Mutations in a nanobody directed at a Burkholderia RimI-like acetylase

The target was the ribosomal protein S18 acetylase RimI-like enzyme of Burkholderia.

Target sequence: MSGISIRSANIDDAQAIADFHVKVWRHTYRDLAPAQAHAVLDERYRGKRWQEKLASNDGDQLVLIAQTDDRIVGIGAAGAPSEPIFDGRGEIKFLYVDPEFKRRGIGRKLLAQLATHLRRLRYQGAALSVVNGNASAIAFYEALNARFAGEYVDAGPIWRSYNIVMVWDDLANLI

Starting nanobody, numbered sequentially along the chain: DVQLQASGGGSVQAGGSLRLSCVASQNVNINFLIGWYRQVPGSQRERVALIAIRRTHYAGSVEGRFTISRDNAKNSIYLQMNNLKPEDSAVYYCRALFRNEYWGQGTQVTVSS

The two are predicted to dock like this:
């Protein structure tokens, strides 16, 4: 990871994170998400949502940025579980790496720091959802010994994606 | 649209074996999650075996006894079921999952003690 640093996000990062998130989301879901979702989830929409998230006083939340001197190349986020199916595990809410910077360990380092944060908060495990058909993400979590633990349909309204739940019952596997 | 046709169920005594087959109407590529599920009346469907992207995964109750495999040339998915127990009795469904979810019609497995 030469030339790449990882740090916590602050509110001044909101728009830069949003621009990156739009870029990687459109790439990741180009063949999965409906055209309406791609159109609605743009830089303005995500900018507002990231500003709200980063202004939040949610004590369980951690948002990480991986960056070069020039730009953001990865984001990760963790916090309290947002769905009952996560069964009280800490949630990995986002994990995206710039496609041009993949296979450099950025995703694994982000995930390890998120898992360390969840352990500090006394979570015994971690959970995340993966959109069905996102084979590269599923393969990544399989390599880290995640198990399949359920499925659900996102509430929407923008995109009611079919989600696969993957979990770790011991955070040591990630750290 | 992918259509899945499941077969190979039947009645056997405990300790016996069965091989379930599922034929897809067209090629399902490596990016599909492909598996077998089972359901007992009054219960939710449970995952039995899954060919995922990198590994196969099994429910703990069948690990070591069941083997999932695929034959891409025949567009087929198999579940070899050895050392069957009465608690394995269920309707077994094959499934292929990518953008959409596709299920077979199910095949009954009955294991008598």
């Amino acid at each position: 990871m030469s030339g790449i640093s990882i740090r916590s996000a602050n509110i001044d990062d909101a728009q830069a994170i949003a621009d990156f998130h739009v870029k990687v989301w459109r790439h990741t879901y180009r063949d999965l998400a409906p055209a309406q979702a791609h159109a609605v989830l743009d830089e303005r929409y995500r900018g507002k949502r990231w500003q709200e998230k980063l202004a939040s006083n949610d004590g369980d939340q951690l948002v990480l940025i991986a960056q070069t001197d020039d730009r953001i190349v990865g984001i990760g986020a963790a916090g309290a579980p947002s769905e009952p199916i996560f069964d009280g595990r800490g949630e990995i809410k986002f994990l995206y790496v710039d496609p041009e910077f993949k296979r450099r360990g950025i995703g694994r380092k982000l995930l390890a720091q998120l898992a360390t944060h969840l352990r500090r908060l006394r979570y015994q495990g971690a959970a995340l959802s993966v959109v069905n058909g996102n084979a590269s993400a599923i393969a990544f979590y399989e390599a880290l010994n995640a198990r399949f633990a359920g499925e659900y349909v996102d509430a929407g309204p923008i995109w009611r994606s079919y989600n696969i739940v993957m979990v770790w019952d011991d955070l040591a596997n990630l750290i | 649209d992918v259509q899945l046709q499941a077969s190979g169920g039947g009645s056997v005594q405990a300790g016996g074996s069965l091989r379930l087959s599922c034929v897809a109407s067209q090629n399902v590529n490596i990016n599909f999650l492909i598996g077998w599920y089972r359901q007992v009346p009054g219960s939710q469907r449970e995952r039995v075996a899954l060919i995922a992207i990198r590994r196969t995964h099994y429910a703990g109750s069948v690990e070591g006894r069941f083997t999932i495999s695929r034959d891409n040339a025949k567009n087929s998915i198999y579940l070899q079921m050895n050392n069957l127990k009465p608690e394995d009795s269920a309707v077994y469904y094959c499934r292929a999952l990518f953008r959409n979810e596709y299920w077979g019609q199910g095949t009954q497995v009955t294991v008598s003690s």

All structures and binding changes described here were computed predictions, not measurements.

1. The predicted affinity conferred by F32->W, I53->Y and L97->V trailed far behind that of the starting design. In CDR2, I53 had rested against target helix residues A135, I138 and A139, while L97 in CDR3 met target N132, Y162 and I164; F32 in CDR1 had no stable partner. The variant could not be placed reliably, leaving the cause unresolved.

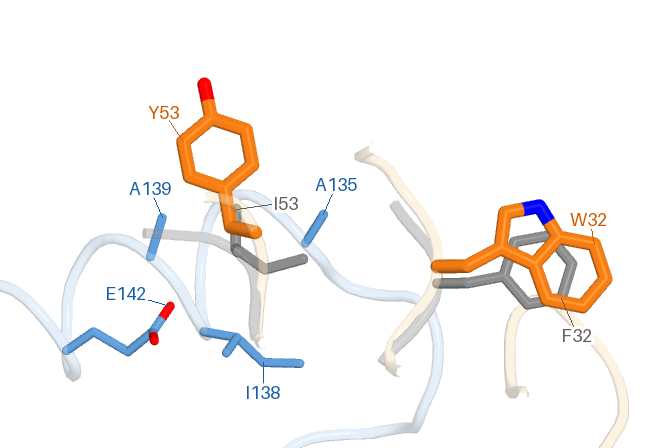
I53->Y and F32->W laid onto the earlier pose near target A135, I138, A139 and E142, with old side chains gray, new ones orange and target residues blue. Each close-up shows one of several predicted models, with close polar atoms joined by dashes; a bond that most other predictions lack is treated as absent in the text.

2. For predicted binding, R54->Y was strongly detrimental. This CDR2 arginine had lain along target A139, E142 and A143, hydrogen bonding to E142 through its backbone. No dependable pose emerged with tyrosine, which suggested that a flexible, positive side chain suited this acidic spot better than a ring.

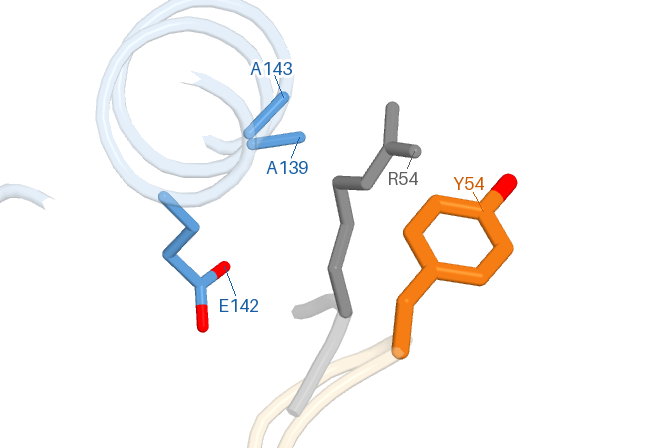
R54->Y laid onto the earlier pose beside target A139, E142 and A143.

3. Against the target, the variant with I53->T, R95->S and L97->I was predicted to perform far worse than the working design, still the starting sequence. Its placement was uncertain. Serine could not reproduce the salt bridge from R95 in CDR3 to target E151, and threonine offered the helix less nonpolar surface, so either might have contributed.

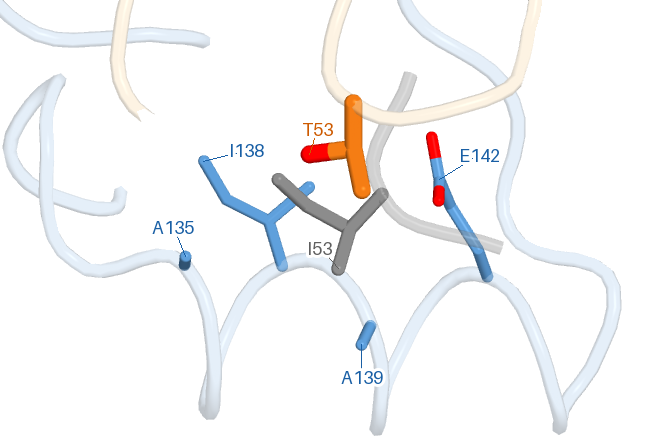
I53->T near target A135, I138, A139 and E142.

4. With L33->I, R54->Y and F98->T, modelled engagement with the target faded sharply. L33 in CDR1 had touched target I138, and F98 in CDR3 had lain against the target loop at G133. No credible pose resulted, but R54->Y had done as much alone, so the other mutations could not be judged.

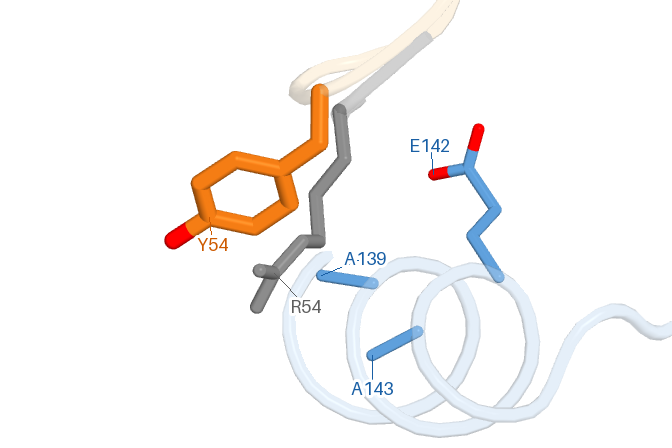
R54->Y laid onto the earlier pose next to target A139, E142 and A143.

5. With R54->N, F98->H and R99->F, the predicted association deteriorated greatly. The variant gave up both R54 and the CDR3 arginine that had formed a salt bridge with target D31. Lost charge pairing was a possible cause, though no trustworthy structure was available to check.

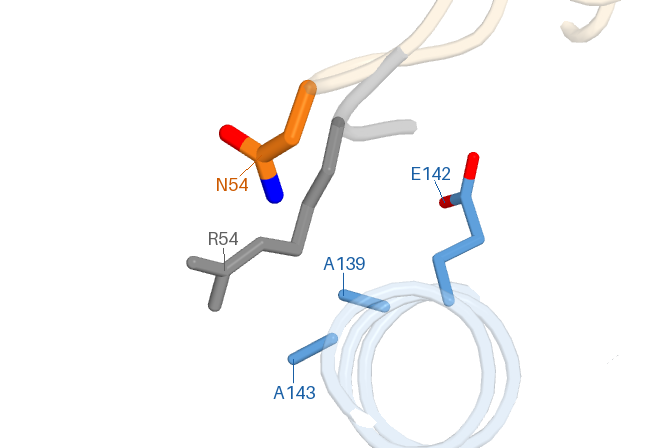
R54->N laid onto the earlier pose near target A139, E142 and A143.

6. R54->S, R55->Y and R99->F yielded a much looser binder in the prediction. R55 in CDR2 had hydrogen bonded to target N145 and, through its backbone, to E142. Again the pose was undefined, and the removal of R54 obscured the other effects.

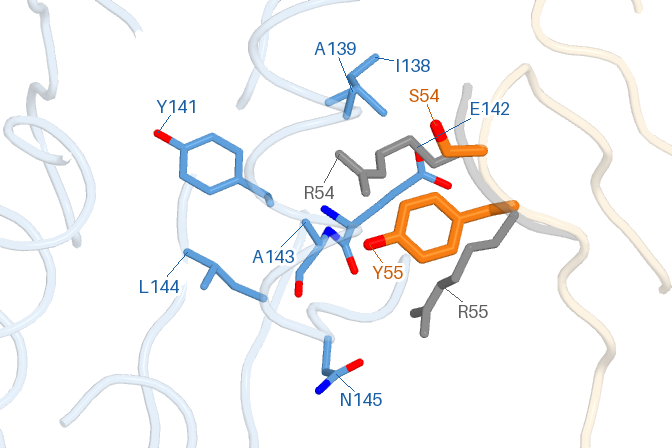
R55->Y and R54->S laid onto the earlier pose along target I138, A139, E142 and N145.

7. The predicted affinity conferred by I53->Y, R55->M and R99->T far exceeded that of the working design. The pose shifted. Y53 lay against target I138, A139 and E142, and M55 met E142, F148 and M166, the last two being natural partners for a flexible, nonpolar side chain. T99 only grazed target D31 and Y162, but binder R54 and R47 gained salt bridges to target E142 and E151, respectively. No single mutation could be credited; together they became the working design.

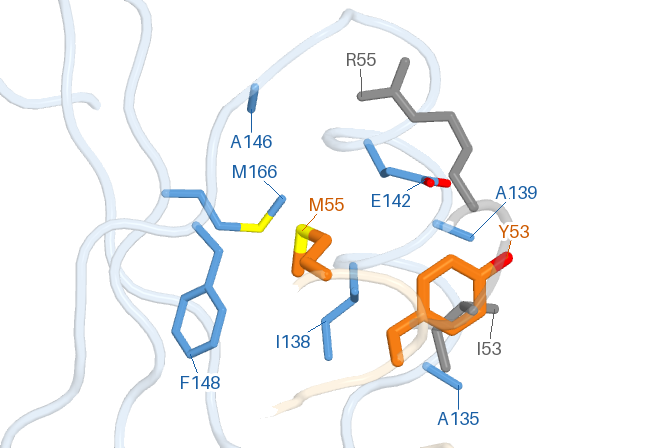
I53->Y and R55->M among target I138, A139, E142, F148 and M166.

8. For computed binding, L33->M, Y53->R and H57->F were detrimental. R53 made a salt bridge to target E142, and F57 in CDR2 kept the histidine's contacts with target F148 and A149. M33, however, lost the leucine's contact with target I164 and its backbone hydrogen bond to N132. The added charge pair apparently did not compensate.

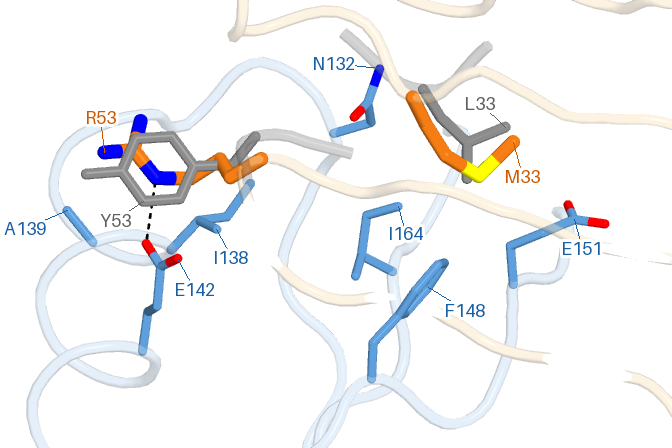
L33->M and Y53->R near target N132, I138, E142, F148 and I164.

9. The variant with Y53->F, R54->S and T56->I was predicted to perform worse than the working design. F53 lost touch with target A139, S54 reduced the E142 salt bridge to a hydrogen bond, and binder R47 lost its pairing with target E151. Position 56 stayed peripheral. Weaker charge complementarity was a plausible explanation.

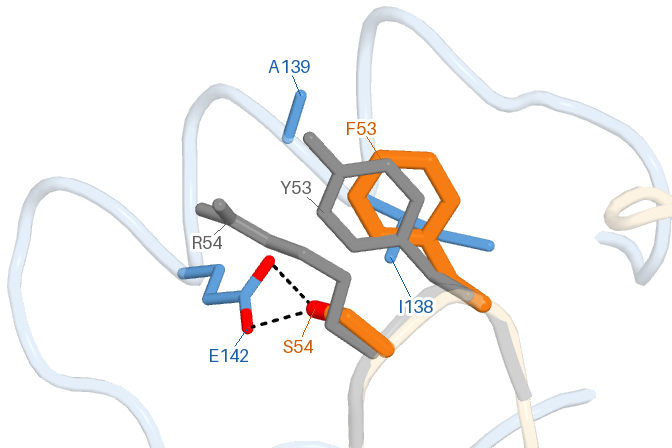
Y53->F and R54->S facing target I138, A139 and E142.

10. With F32->W, I34->L and H57->N, modelled engagement intensified. N57 stayed against target F148 and added a hydrogen bond to its backbone, an interaction well suited to an amide beside a strand. That bond may have helped, since W32 largely withdrew from target L32, N132 and G133, L34 made no steady contact, and the R47 salt bridge was lost. All three mutations entered the working design.

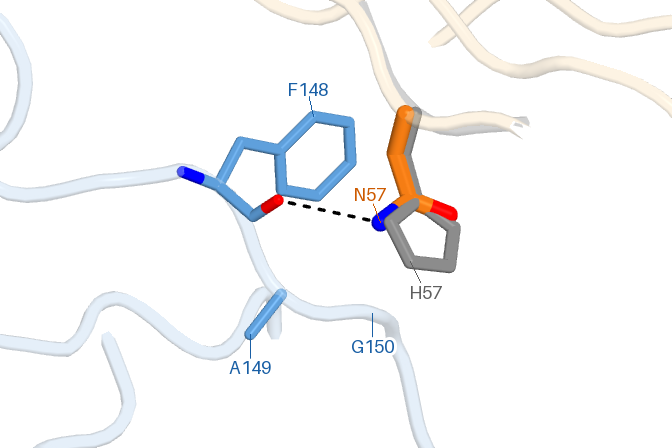
H57->N beside target F148, A149 and G150.

11. With L33->W, A52->M and N57->T, the predicted association deteriorated severely. All three original residues had touched target F148, with A52 doing so from CDR2. The larger side chains at 33 and 52 may have crowded this surface, but without a reliable pose that remained conjecture.

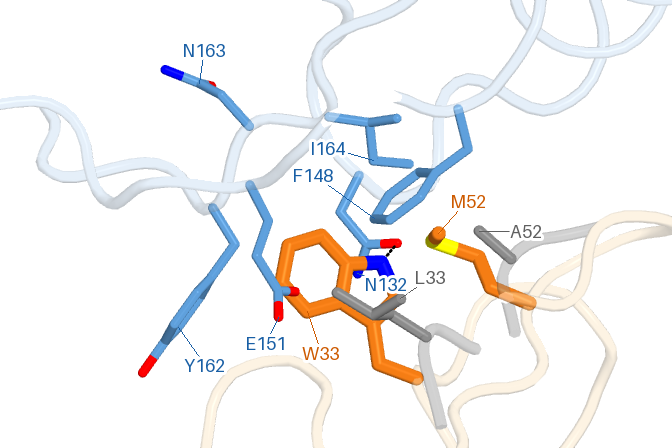
L33->W and A52->M near target F148, E151, Y162 and I164.

12. L50->W, R54->Y and L97->I yielded a far looser predicted binder. W50 in CDR2 kept the leucine's contacts with target F148 and E151 and added G150, while I97 behaved like leucine. Y54 scarcely reached target E142, and the lost salt bridge was the most evident suspect.

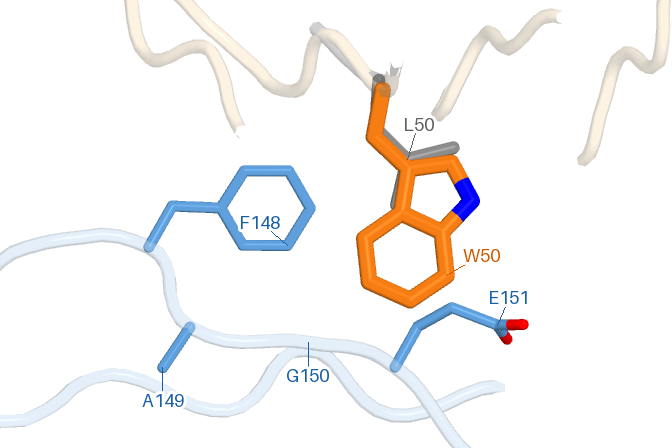
L50->W over target F148, A149, G150 and E151.

13. The computed affinity conferred by N31->A, M55->F and N57->T fell far below that of the working design. A31 in CDR1 gained a backbone hydrogen bond to target N132. However, F55 exchanged target M166 for R147, and T57 lost the bond to the F148 backbone, suggesting that methionine and asparagine fitted these strands better.

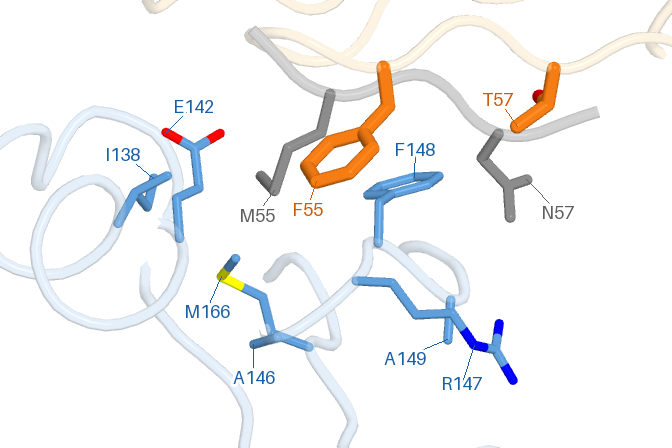
M55->F and N57->T around target E142, R147, F148 and M166.

14. For predicted binding, L50->D, A52->I and Y53->F were highly detrimental. I52 added contact with target I164 and F53 with A135, yet D50 lost the leucine's contact with target E151. Placing a carboxylate near that glutamate and the nonpolar F148 was probably costly, though the mutation was not tested alone.

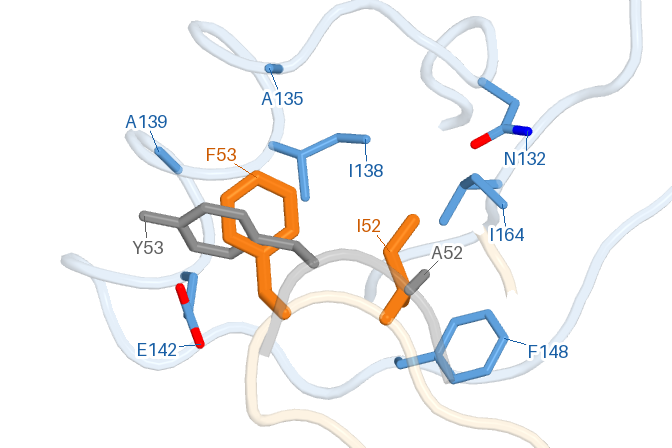
Y53->F and A52->I near target A135, I138, E142, F148 and I164.

15. The L97->V variant was predicted to perform better than the working design, and replaced it. Valine kept the backbone hydrogen bond to target N132 and the contact with Y162. Binder L33 traded target F148 for I164, A52 also reached I164, and E101 met Y162, so the smaller side chain may have let its neighbors settle closer. The working design now held every mutation of the first variant, showing how much their effect depended on the surrounding sequence.

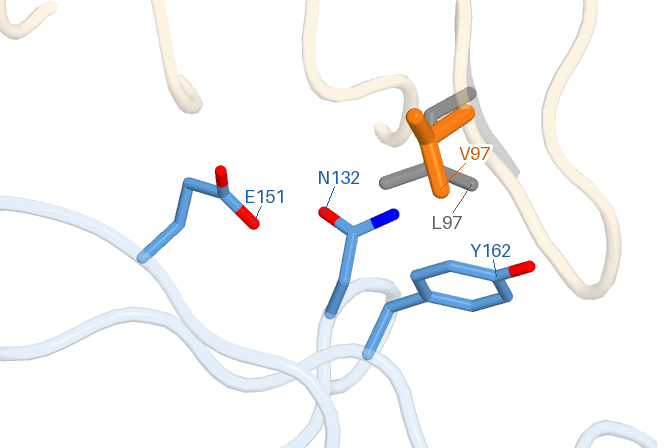
L97->V near target N132, E151 and Y162.

16. With R95->Q, modelled engagement faded. Arginine had formed a salt bridge with target E151, whereas the shorter, neutral glutamine found no stable partner. This isolated change pointed to the value of that charge pair.

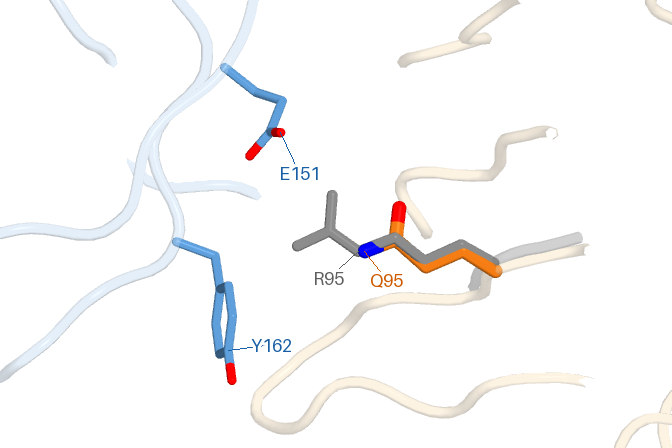
R95->Q opposite target E151 and Y162.

17. With L50->M, F98->L and N100->Y, the predicted association held about level. M50 reproduced the contacts with target F148, G150 and E151. L98 lost contact with target L32 and G133 but kept its backbone bond to N132, and position 100 in CDR3 remained marginal. The changes appeared tolerated as a set but were not retained.

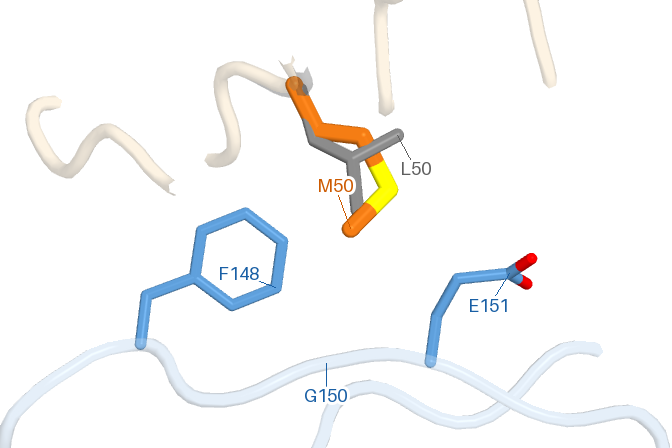
L50->M against target F148, G150 and E151.

18. R54->S, T99->S and N100->G yielded a looser predicted binder. A hydrogen bond again replaced the salt bridge to target E142, S99 lost the threonine's contact with target L32, and binder Y53 drew away from target A139 and E142. G100, like asparagine, only brushed target Y162. The shorter side chains at 54 and 99 probably loosened the fit.

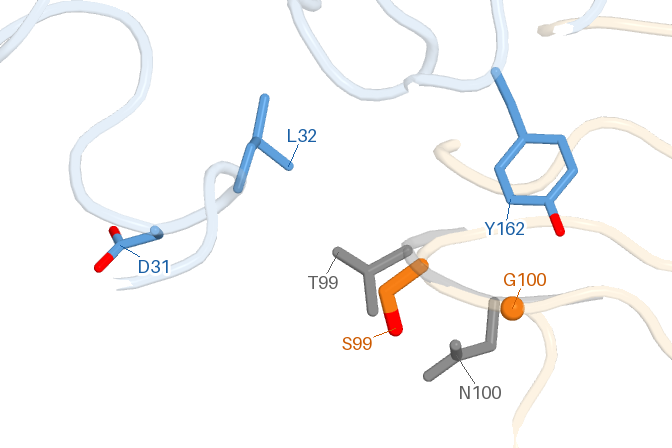
T99->S and N100->G near target D31, L32 and Y162.

The best design overall was variant 15, carrying F32->W, I34->L, I53->Y, R55->M, H57->N, L97->V and R99->T. Its interface was confidently modelled, and its predicted binding was far better than that of the start.

Final sequence: DVQLQASGGGSVQAGGSLRLSCVASQNVNINWLLGWYRQVPGSQRERVALIAYRMTNYAGSVEGRFTISRDNAKNSIYLQMNNLKPEDSAVYYCRAVFTNEYWGQGTQVTVSS

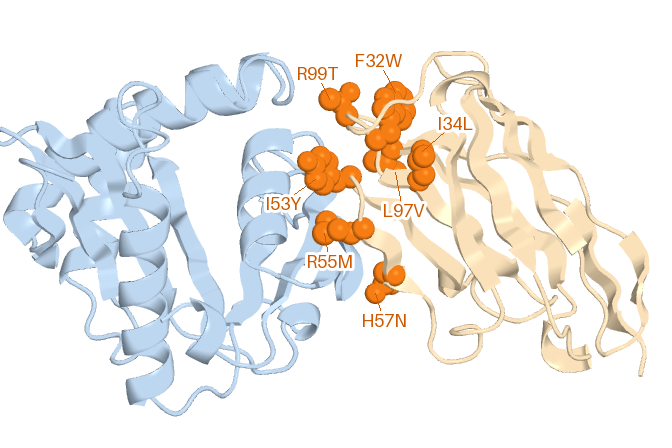
The whole final complex, with the target pale blue, the binder pale orange and side chains differing from the start as orange spheres.

The predictions favored a binder with positive charges facing two target glutamates: R54 for E142, and R95 for E151, which binder Y37 also hydrogen bonded. Target F148, I164 and M166 were best covered by modest nonpolar side chains, namely L33, L50 (or possibly methionine), A52 and M55. The preferred design also set Y53 against the target helix at I138 and A139, and the N57 amide against the F148 backbone. In CDR3, valine at 97 was favored beside target Y162, with the backbones of V97 and F98 bonding to target N132.

The predictions argued most directly against replacing R54 or R95. Less certainly, because these changes came in groups, they disfavored an acid at 50, threonine at 57, and added bulk at 33, 50 or 52.